# Mutating a minibinder against a DUF2442 domain-containing protein

The target is a DUF2442 domain-containing protein from the Terrabacteria group: MLNFPNVKHVSPLPEQRIEIQYENGETKIFDVSPYIKGSWYGQLANPDIFATVHPAGDTVMWRDGQDIAPHELYELSTPA

The starting binder has 70 residues: QVVVLSREELMELLSEYRRMLREGDDSPRLIEGFMELRRIARYPPENGYRVPAEIIEDLARFEEEWRRRQ

Modelled complex:
């Protein structure tokens, strides 16, 4: 289905991971490292840019507009 | 020249763009199209999403070019 919970908070973690607090009460950890390649997503390898992660509806986004598909964020993350 | 898409069609188009950006075709034009699609998706309309046809055409071109490089 196309409806995933909204992200309430997100914090960067070591090893290119993020901790996601969803508005439905779930807290999950997502490994961003497989996405960090190429000239667009590879910018996330810079820790100053990685730290800009913020909620963007049912997903997260970084300063320059990189995001993650909502279903990937929710389904591939693991319970904290 | 616009194409009117359902929400499901828009999400699929976004998914395809995300895949292309992830797979290594991250030209400025691909990024620009992606950012426009995200803007369009942010403001749901009453009568379907109006997407410039060039965004769909560009994706097809990007996919074709990517395939040739494999």
């Amino acid at each position: 289905m196309l409806n995933f919970p909204n992200v309430k908070h997100v914090s960067p973690l070591p090893e290119q991971r993020i901790e996601i607090q969803y508005e439905n009460g779930e807290t999950k950890i997502f490994d961003v490292s497989p996405y960090i390649k190429g000239s667009w997503y590879g910018q996330l390898a810079n820790p100053d840019i990685f730290a800009t992660v913020h909620p963007a509806g049912d997903t997260v986004m970084w300063r320059d507009g990189q995001d993650i598909a909502p279903h990937e964020l929710y389904e591939l993350s693991t319970p904290a | 020249q616009v194409v009117v898409l359902s929400r499901e069609e828009l999400m699929e188009l976004l998914s395809e763009y995300r895949r292309m950006l992830r797979e290594g075709d991250d030209s400025p034009r691909l990024i620009e199209g992606f950012m426009e699609l995200r803007r369009i998706a942010r403001y749901p309309p009453e009568n379907g999403y109006r997407v410039p046809a060039e965004i769909i055409e560009d994706l097809a071109r990007f996919e074709e070019e990517w395939r040739r490089r494999q």

The site combines an aromatic patch, formed by target Tyr35, Trp40 and Tyr41, with the acidic target residues Asp67 and Glu72. The binder faces it with Arg18, Leu21 and Arg22 on its first helix, Asp26 in a loop, and Ile31, Phe34, Met35 and Arg38 on its second helix.

All structures and effects on binding here are computed predictions, not laboratory measurements. Each round mutates the template, meaning the best design so far, and only an improvement replaces it. Residues belong to the binder unless marked as the target's.

## Round 1: Arg18Met and Leu21Arg

Arg18 forms a salt bridge with target Asp67 and rests against target Ala69, while Leu21 lies on target Trp40 and Tyr41. Between the template and the Arg18Met, Leu21Arg variant, the better predicted binder is the template, by far.

The variant cannot be placed reliably on the target. Removing a charge beside an acid and adding one against aromatic rings probably mismatches both surfaces.

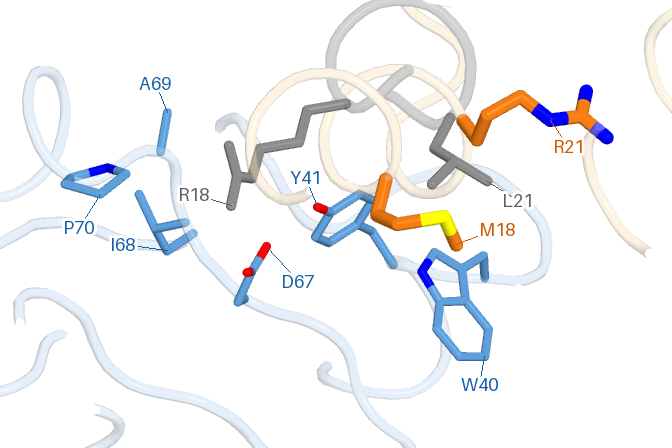
Arg18Met and Leu21Arg overlaid on the template's pose near target Trp40, Tyr41 and Asp67, with old side chains gray, new ones orange and target residues blue. Throughout, dashed lines are the polar contacts of just the one model drawn; the text follows the consensus of the predictions, so the two can differ.

## Round 2: Arg18Ile and Arg22Tyr

Arg18 pairs with target Asp67, and Arg22 pairs with target Glu72 while leaning on target Tyr35. With Arg18Ile and Arg22Tyr introduced, predicted affinity falls sharply.

No dependable binding arrangement emerges. Neither replacement can form a salt bridge, which may explain the loss.

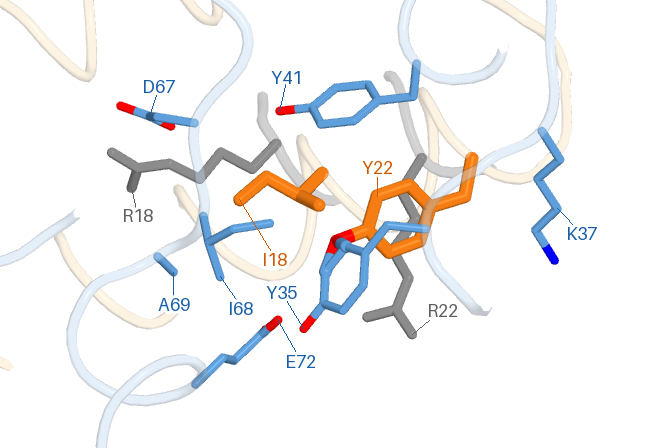
Arg18Ile and Arg22Tyr with target Tyr35, Asp67 and Glu72.

## Round 3: Leu21His and Asp26Leu

Leu21 sits on the aromatic patch, while Asp26 hydrogen-bonds to target Ser39 and touches target Trp40. Leu21His with Asp26Leu yields a binder expected to grip less firmly than the template.

His21 keeps the aromatic contacts, but Leu26 only grazes target Ser39. Neighboring Asp25 now meets target Gly38 and bonds to the backbone of target Ser39, apparently without making up for the changes.

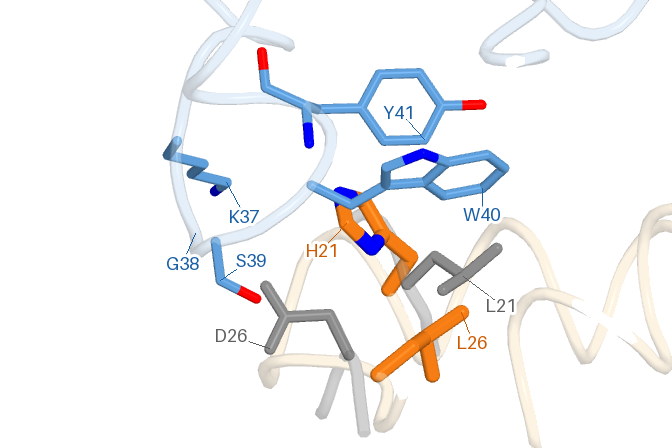
Leu21His and Asp26Leu with target Ser39, Trp40 and Tyr41.

## Round 4: Ser15Asp and Glu32Arg

Neither Ser15 on the first helix nor Glu32 on the second touches the target consistently. Ser15Asp and Glu32Arg are evaluated together, and the result is a tighter predicted binder than the template.

Asp15 just brushes target Ala69 and His71, and Arg32 finds no lasting partner, so the contacts do not explain the gain. Both mutations enter the template.

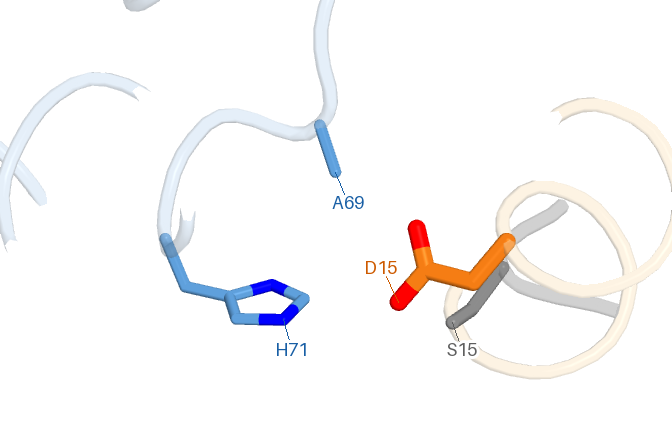
Ser15Asp with target Ala69 and His71.

## Round 5: Leu21Met and Ile31Tyr

Leu21 and Ile31 meet target Trp40 from different helices, with Leu21 also reaching target Tyr41. Of the template and the Leu21Met, Ile31Tyr variant, the template is predicted to bind much better.

Both new residues keep the same partners. Flexible methionine or bulky tyrosine may fit them poorly, since touching a ring does not guarantee a snug fit.

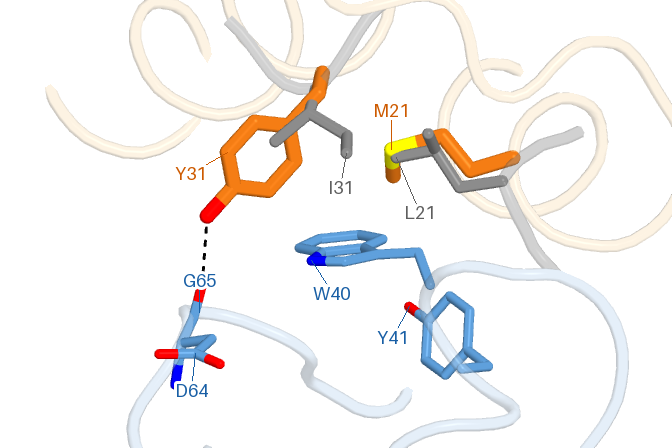
Leu21Met and Ile31Tyr with target Trp40 and Tyr41.

## Round 6: Arg7Asn and Glu23Lys

On the template's first helix, Arg7 hydrogen-bonds to target Asn3 and the backbone of target Leu2, while Glu23 skims target Lys37. With Arg7Asn and Glu23Lys in place, modelled affinity falls.

Neither new residue holds a contact, although Arg38 now also presses against target Asp67. Asparagine may be too short to reach, and Lys23 may be repelled by target Lys37.

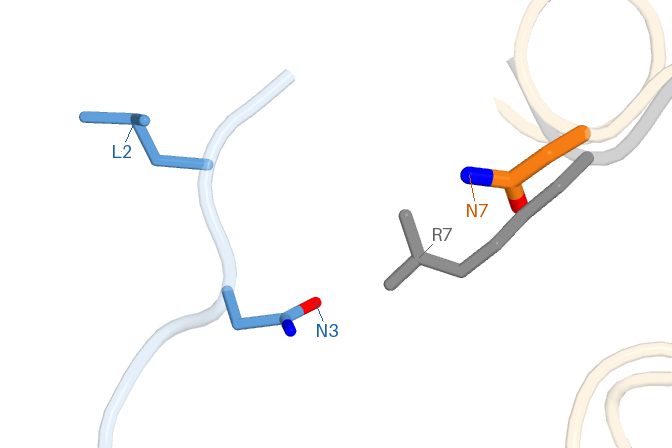
Arg7Asn with target Leu2 and Asn3.

## Round 7: Asp15Phe and Arg22Leu

Asp15 lightly touches target Ala69 and His71. Arg22 bridges to target Glu72 and, in this template, lies against target Tyr35 and Tyr41. Asp15Phe with Arg22Leu gives a weaker predicted grip than the template's.

Phe15 scarcely reaches target Glu72. Leu22 keeps both tyrosine contacts and adds target Lys37, suggesting that packing cannot replace the salt bridge.

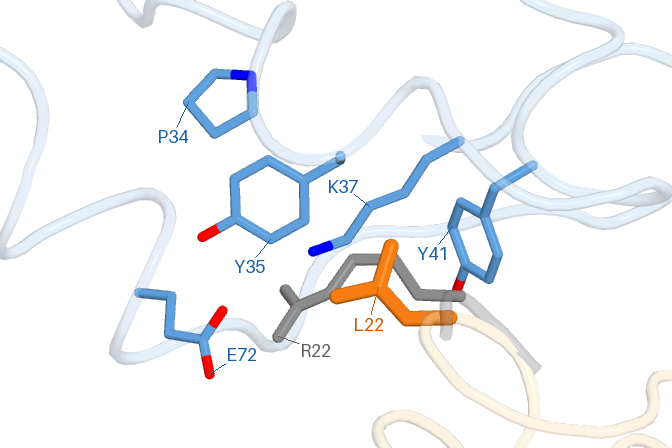
Arg22Leu with target Tyr35, Lys37, Tyr41 and Glu72.

## Round 8: Leu21Met and Arg22Trp

Leu21 and Arg22 together cover the aromatic patch, with Arg22 also pairing with target Glu72. The test is Leu21Met plus Arg22Trp, and the result is a looser predicted binder than the template.

Met21 retains leucine's partners. Trp22 touches target Tyr35, Tyr41 and Glu72, and its backbone hydrogen-bonds to target Lys37. The missing charge may outweigh these contacts, though methionine could contribute.

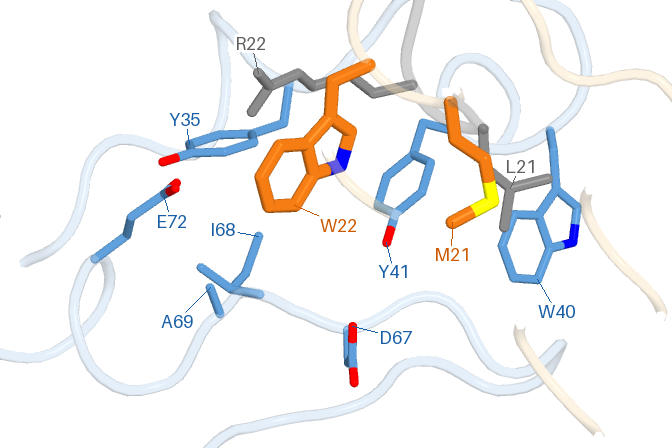
Leu21Met and Arg22Trp with target Tyr35, Trp40, Tyr41 and Glu72.

## Round 9: Arg22Asn and Ile31Met

Arg22 supplies the salt bridge to target Glu72, and Ile31 rests on target Trp40. Set against the Arg22Asn, Ile31Met variant, the template is the better predicted binder.

Asn22 bonds to the backbone of target Tyr35 and touches target Lys37 and Tyr41. Met31 stays on target Trp40, but Met35 loses its contact with that ring. Both lost charge pairing and disturbed packing are plausible causes.

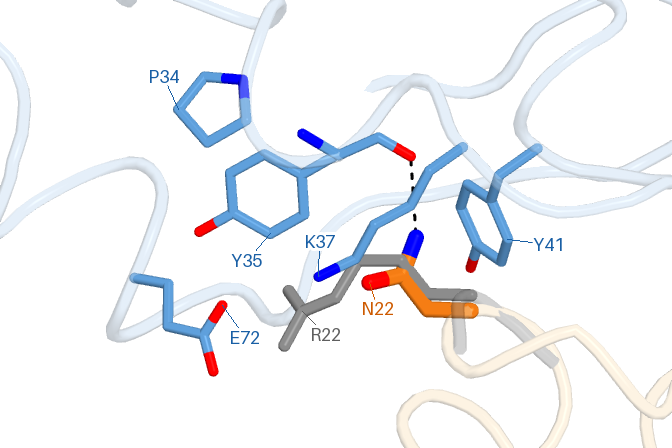
Arg22Asn with target Tyr35, Lys37, Tyr41 and Glu72.

## Round 10: Leu21Val and Arg38Asn

Leu21 contacts target Trp40 and Tyr41. Arg38 lies against target Met61, bonds to the backbone of target Gly65 and forms a salt bridge with target Asp67. With Leu21Val and Arg38Asn introduced, computed affinity drops steeply.

The smaller Val21 still reaches both rings, while Asn38 offers only a hydrogen bond to target Asp67. A neutral amide is probably a poor substitute for a positive charge here.

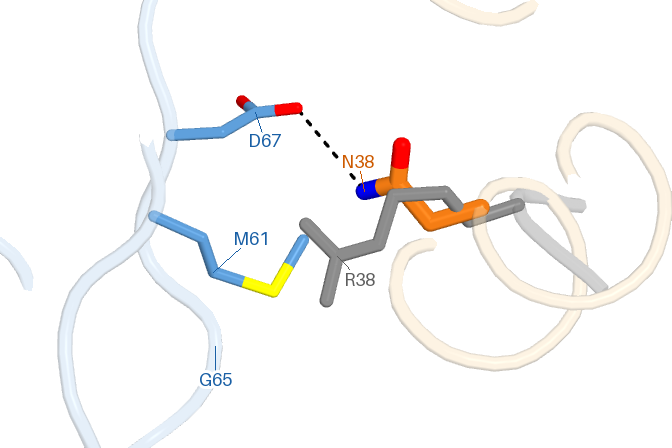
Arg38Asn with target Met61, Gly65 and Asp67.

## Round 11: Phe34Thr and Arg38Trp

Phe34 spans target Trp40 and Asp67, one helical turn from Arg38 and its salt bridge. Phe34Thr with Arg38Trp yields a binder predicted to hold far less firmly than the template.

Its position on the target is uncertain. Threonine may leave a gap, while tryptophan puts uncharged bulk beside an acid.

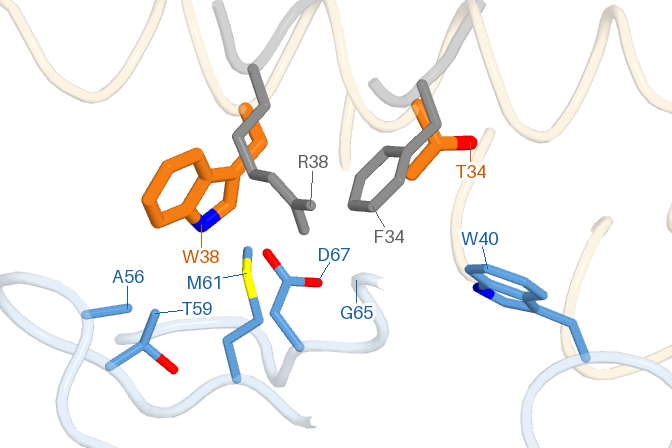
Phe34Thr and Arg38Trp with target Trp40, Met61 and Asp67.

## Round 12: Arg18Leu and Arg22Val

Arg18 and Arg22 pair with target Asp67 and Glu72, respectively. Under evaluation are Arg18Leu and Arg22Val, and the variant is modelled as much looser than the template.

No trustworthy complex results. As in round 2, losing both charges is the likely reason.

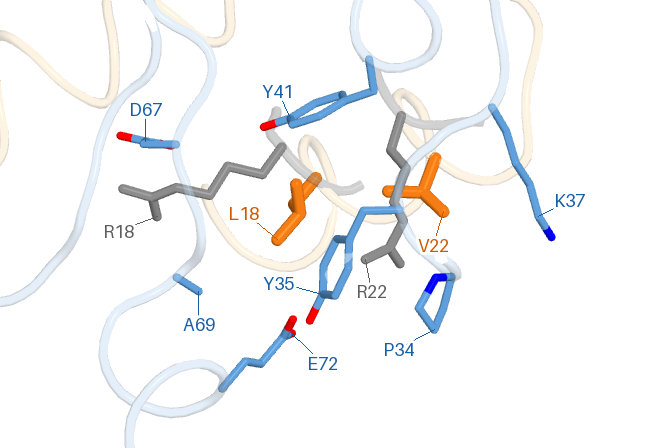
Arg18Leu and Arg22Val with target Tyr35, Asp67 and Glu72.

## Round 13: Leu21Phe and Arg38Asp

Leu21 rests on target Trp40 and Tyr41, and Arg38 engages target Met61, Gly65 and Asp67. Between the template and the Leu21Phe, Arg38Asp variant, the prediction strongly favors the template.

Phe21 keeps the aromatic contacts, but Asp38 places a negative charge near target Asp67. Repulsion is a likely cost, perhaps alongside crowding by the larger Phe21.

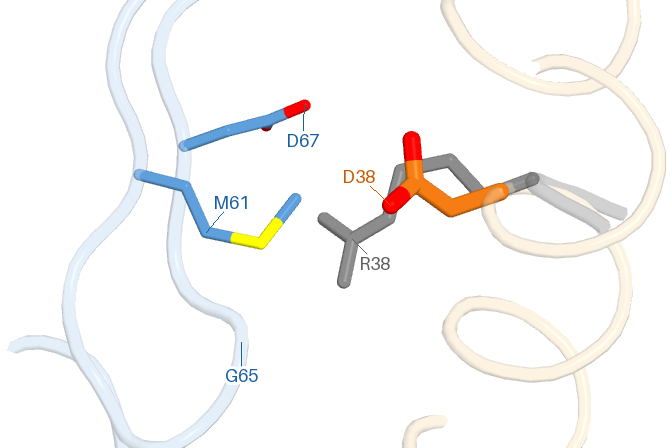
Arg38Asp with target Met61, Gly65 and Asp67.

## Round 14: Asp15Leu and Arg18Leu

Asp15 grazes target Ala69 and His71, whereas Arg18 bridges to target Asp67. With Asp15Leu and Arg18Leu introduced, expected affinity plunges.

The variant has no convincing placement even though Arg22 and Arg38 remain. Every replacement of Arg18 so far shares this result, suggesting that it is an anchor, although it is never mutated alone.

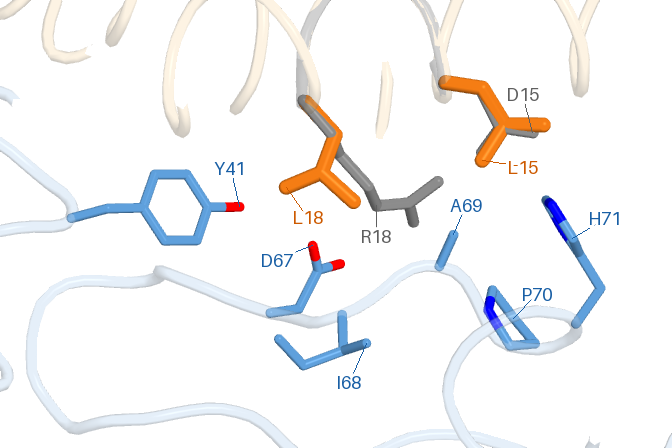
Asp15Leu and Arg18Leu overlaid on the template's pose near target Asp67, Ala69 and His71.

## Round 15: Tyr17Ser and Asn47Glu

Tyr17 on the first helix and Asn47 in a loop make no persistent target contact. Tyr17Ser with Asn47Glu produces a binder expected to grip less firmly than the template.

The replacements also lack stable partners, so the contacts leave this loss unexplained.

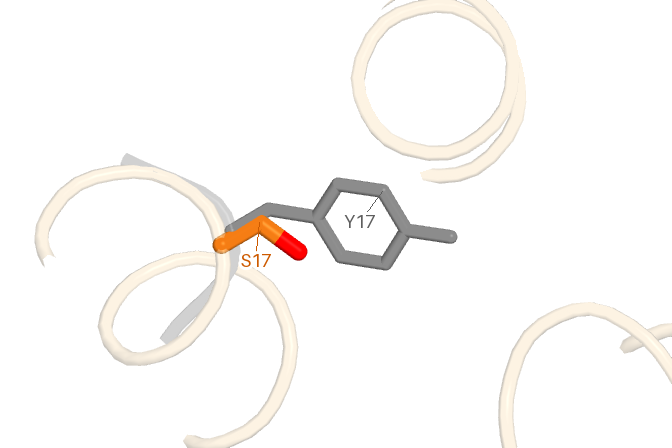
Tyr17Ser, with no target residue near enough to be drawn.

## Round 16: Arg22Glu and Ile31Trp

Arg22 pairs with target Glu72, and Ile31 touches target Trp40. This round tests Arg22Glu and Ile31Trp, and the result is a far looser predicted binder than the template.

Its contacts cannot be assigned reliably. Glu22 would be expected to repel target Glu72, and Trp31 may be too large for its space.

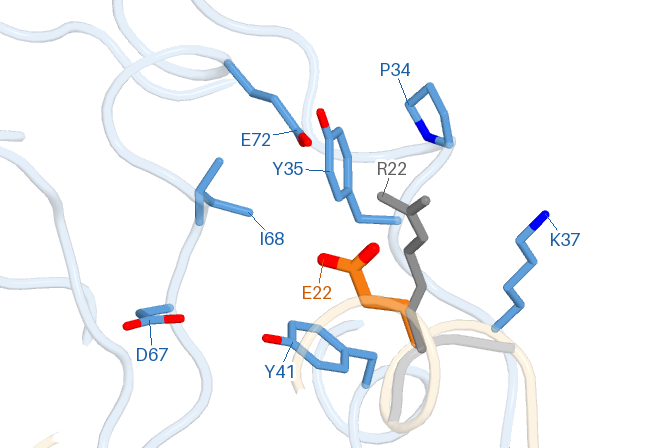
Arg22Glu overlaid on the template's pose near target Tyr35, Tyr41 and Glu72.

## Round 17: Leu21Ile and Arg38Lys

Leu21 lies on target Trp40 and Tyr41, while Arg38 meets target Met61, Gly65 and Asp67. Of the template and the Leu21Ile, Arg38Lys variant, the better predicted binder is the variant.

Ile21 keeps both aromatic partners. Lys38 gives up target Met61 but preserves the bond to the backbone of target Gly65 and the salt bridge with target Asp67. Similar chemistry in a different shape may fit better, though neither mutation can be credited alone. Both enter the template.

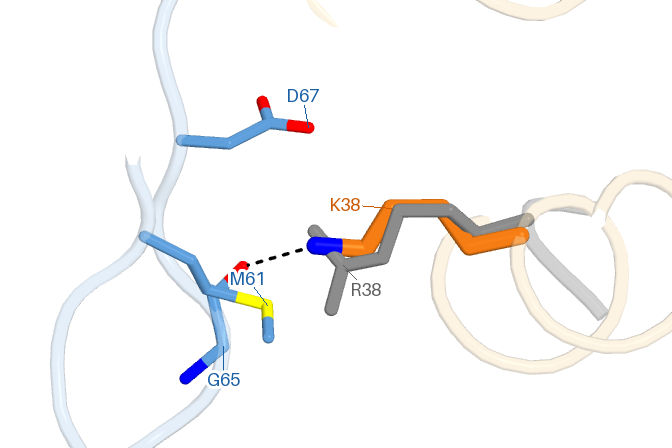
Arg38Lys with target Met61, Gly65 and Asp67.

## Round 18: Ile21Leu and Phe34Tyr

Ile21 contacts target Trp40 and Tyr41, and Phe34 contacts target Trp40 and Asp67. With Ile21Leu and Phe34Tyr introduced, predicted affinity falls a long way.

Those contacts persist, Tyr34 adds a hydrogen bond to target Asp67, and Arg22 now touches target Lys37, none of which explains the drop. Burying the new hydroxyl may cost more than its bond returns, and restoring leucine may undo part of the previous gain.

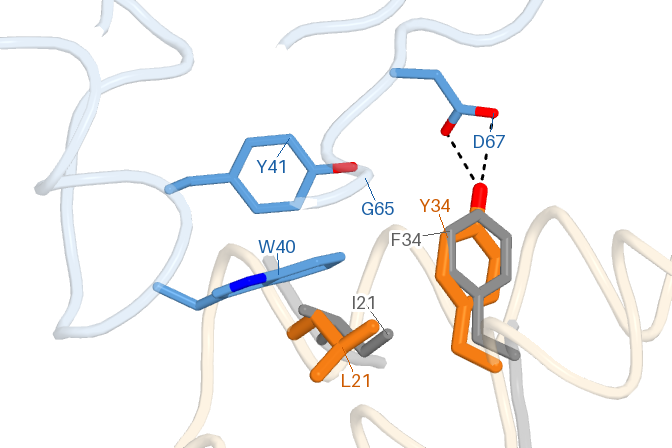
Ile21Leu and Phe34Tyr with target Trp40, Tyr41 and Asp67.

## The resulting design

The best design overall comes from round 17 and carries Ser15Asp, Leu21Ile, Glu32Arg and Arg38Lys. It is predicted to bind far better than the starting binder, and its interface is modelled with confidence.

Its sequence is: QVVVLSREELMELLDEYRRMIREGDDSPRLIRGFMELKRIARYPPENGYRVPAEIIEDLARFEEEWRRRQ

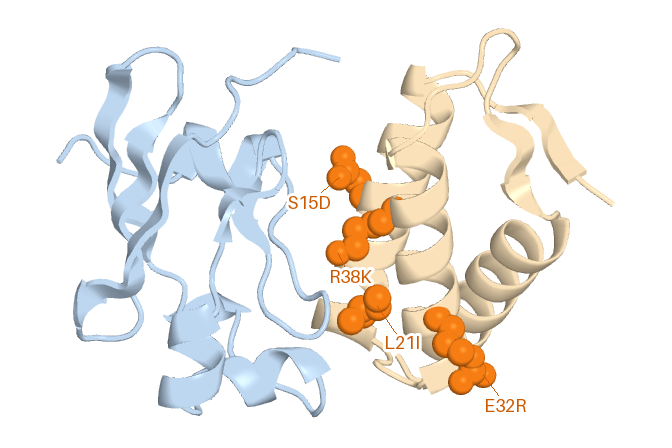
The whole final complex, with the target pale blue, the binder pale orange and side chains that differ from the start as orange spheres.

## What this target wants from a binder

Because the mutations come in pairs, preferences at single positions are inferences. The predictions favor positive side chains facing the target's acids: Arg18 and Lys38 at target Asp67, and Arg22 at target Glu72. Arginine also serves at position 38, but every variant with a neutral or acidic replacement at these positions fares worse.

Around target Trp40 and Tyr41, they favor closely fitting hydrophobic residues: isoleucine at 21 and 31 and phenylalanine at 34, with Met35 alongside. At the edges, they favor keeping the hydrogen bonds from Asp26 to target Ser39 and from Arg7 to target Asn3. Asp15 and Arg32 are favored as a pair, for unclear reasons.

The predictions argue against facing an acid with another acid, trading a salt bridge for hydrophobic contact, or placing a large ring at position 21 or 31. They also caution against assuming that an extra hydrogen bond, such as that of Tyr34, improves a design.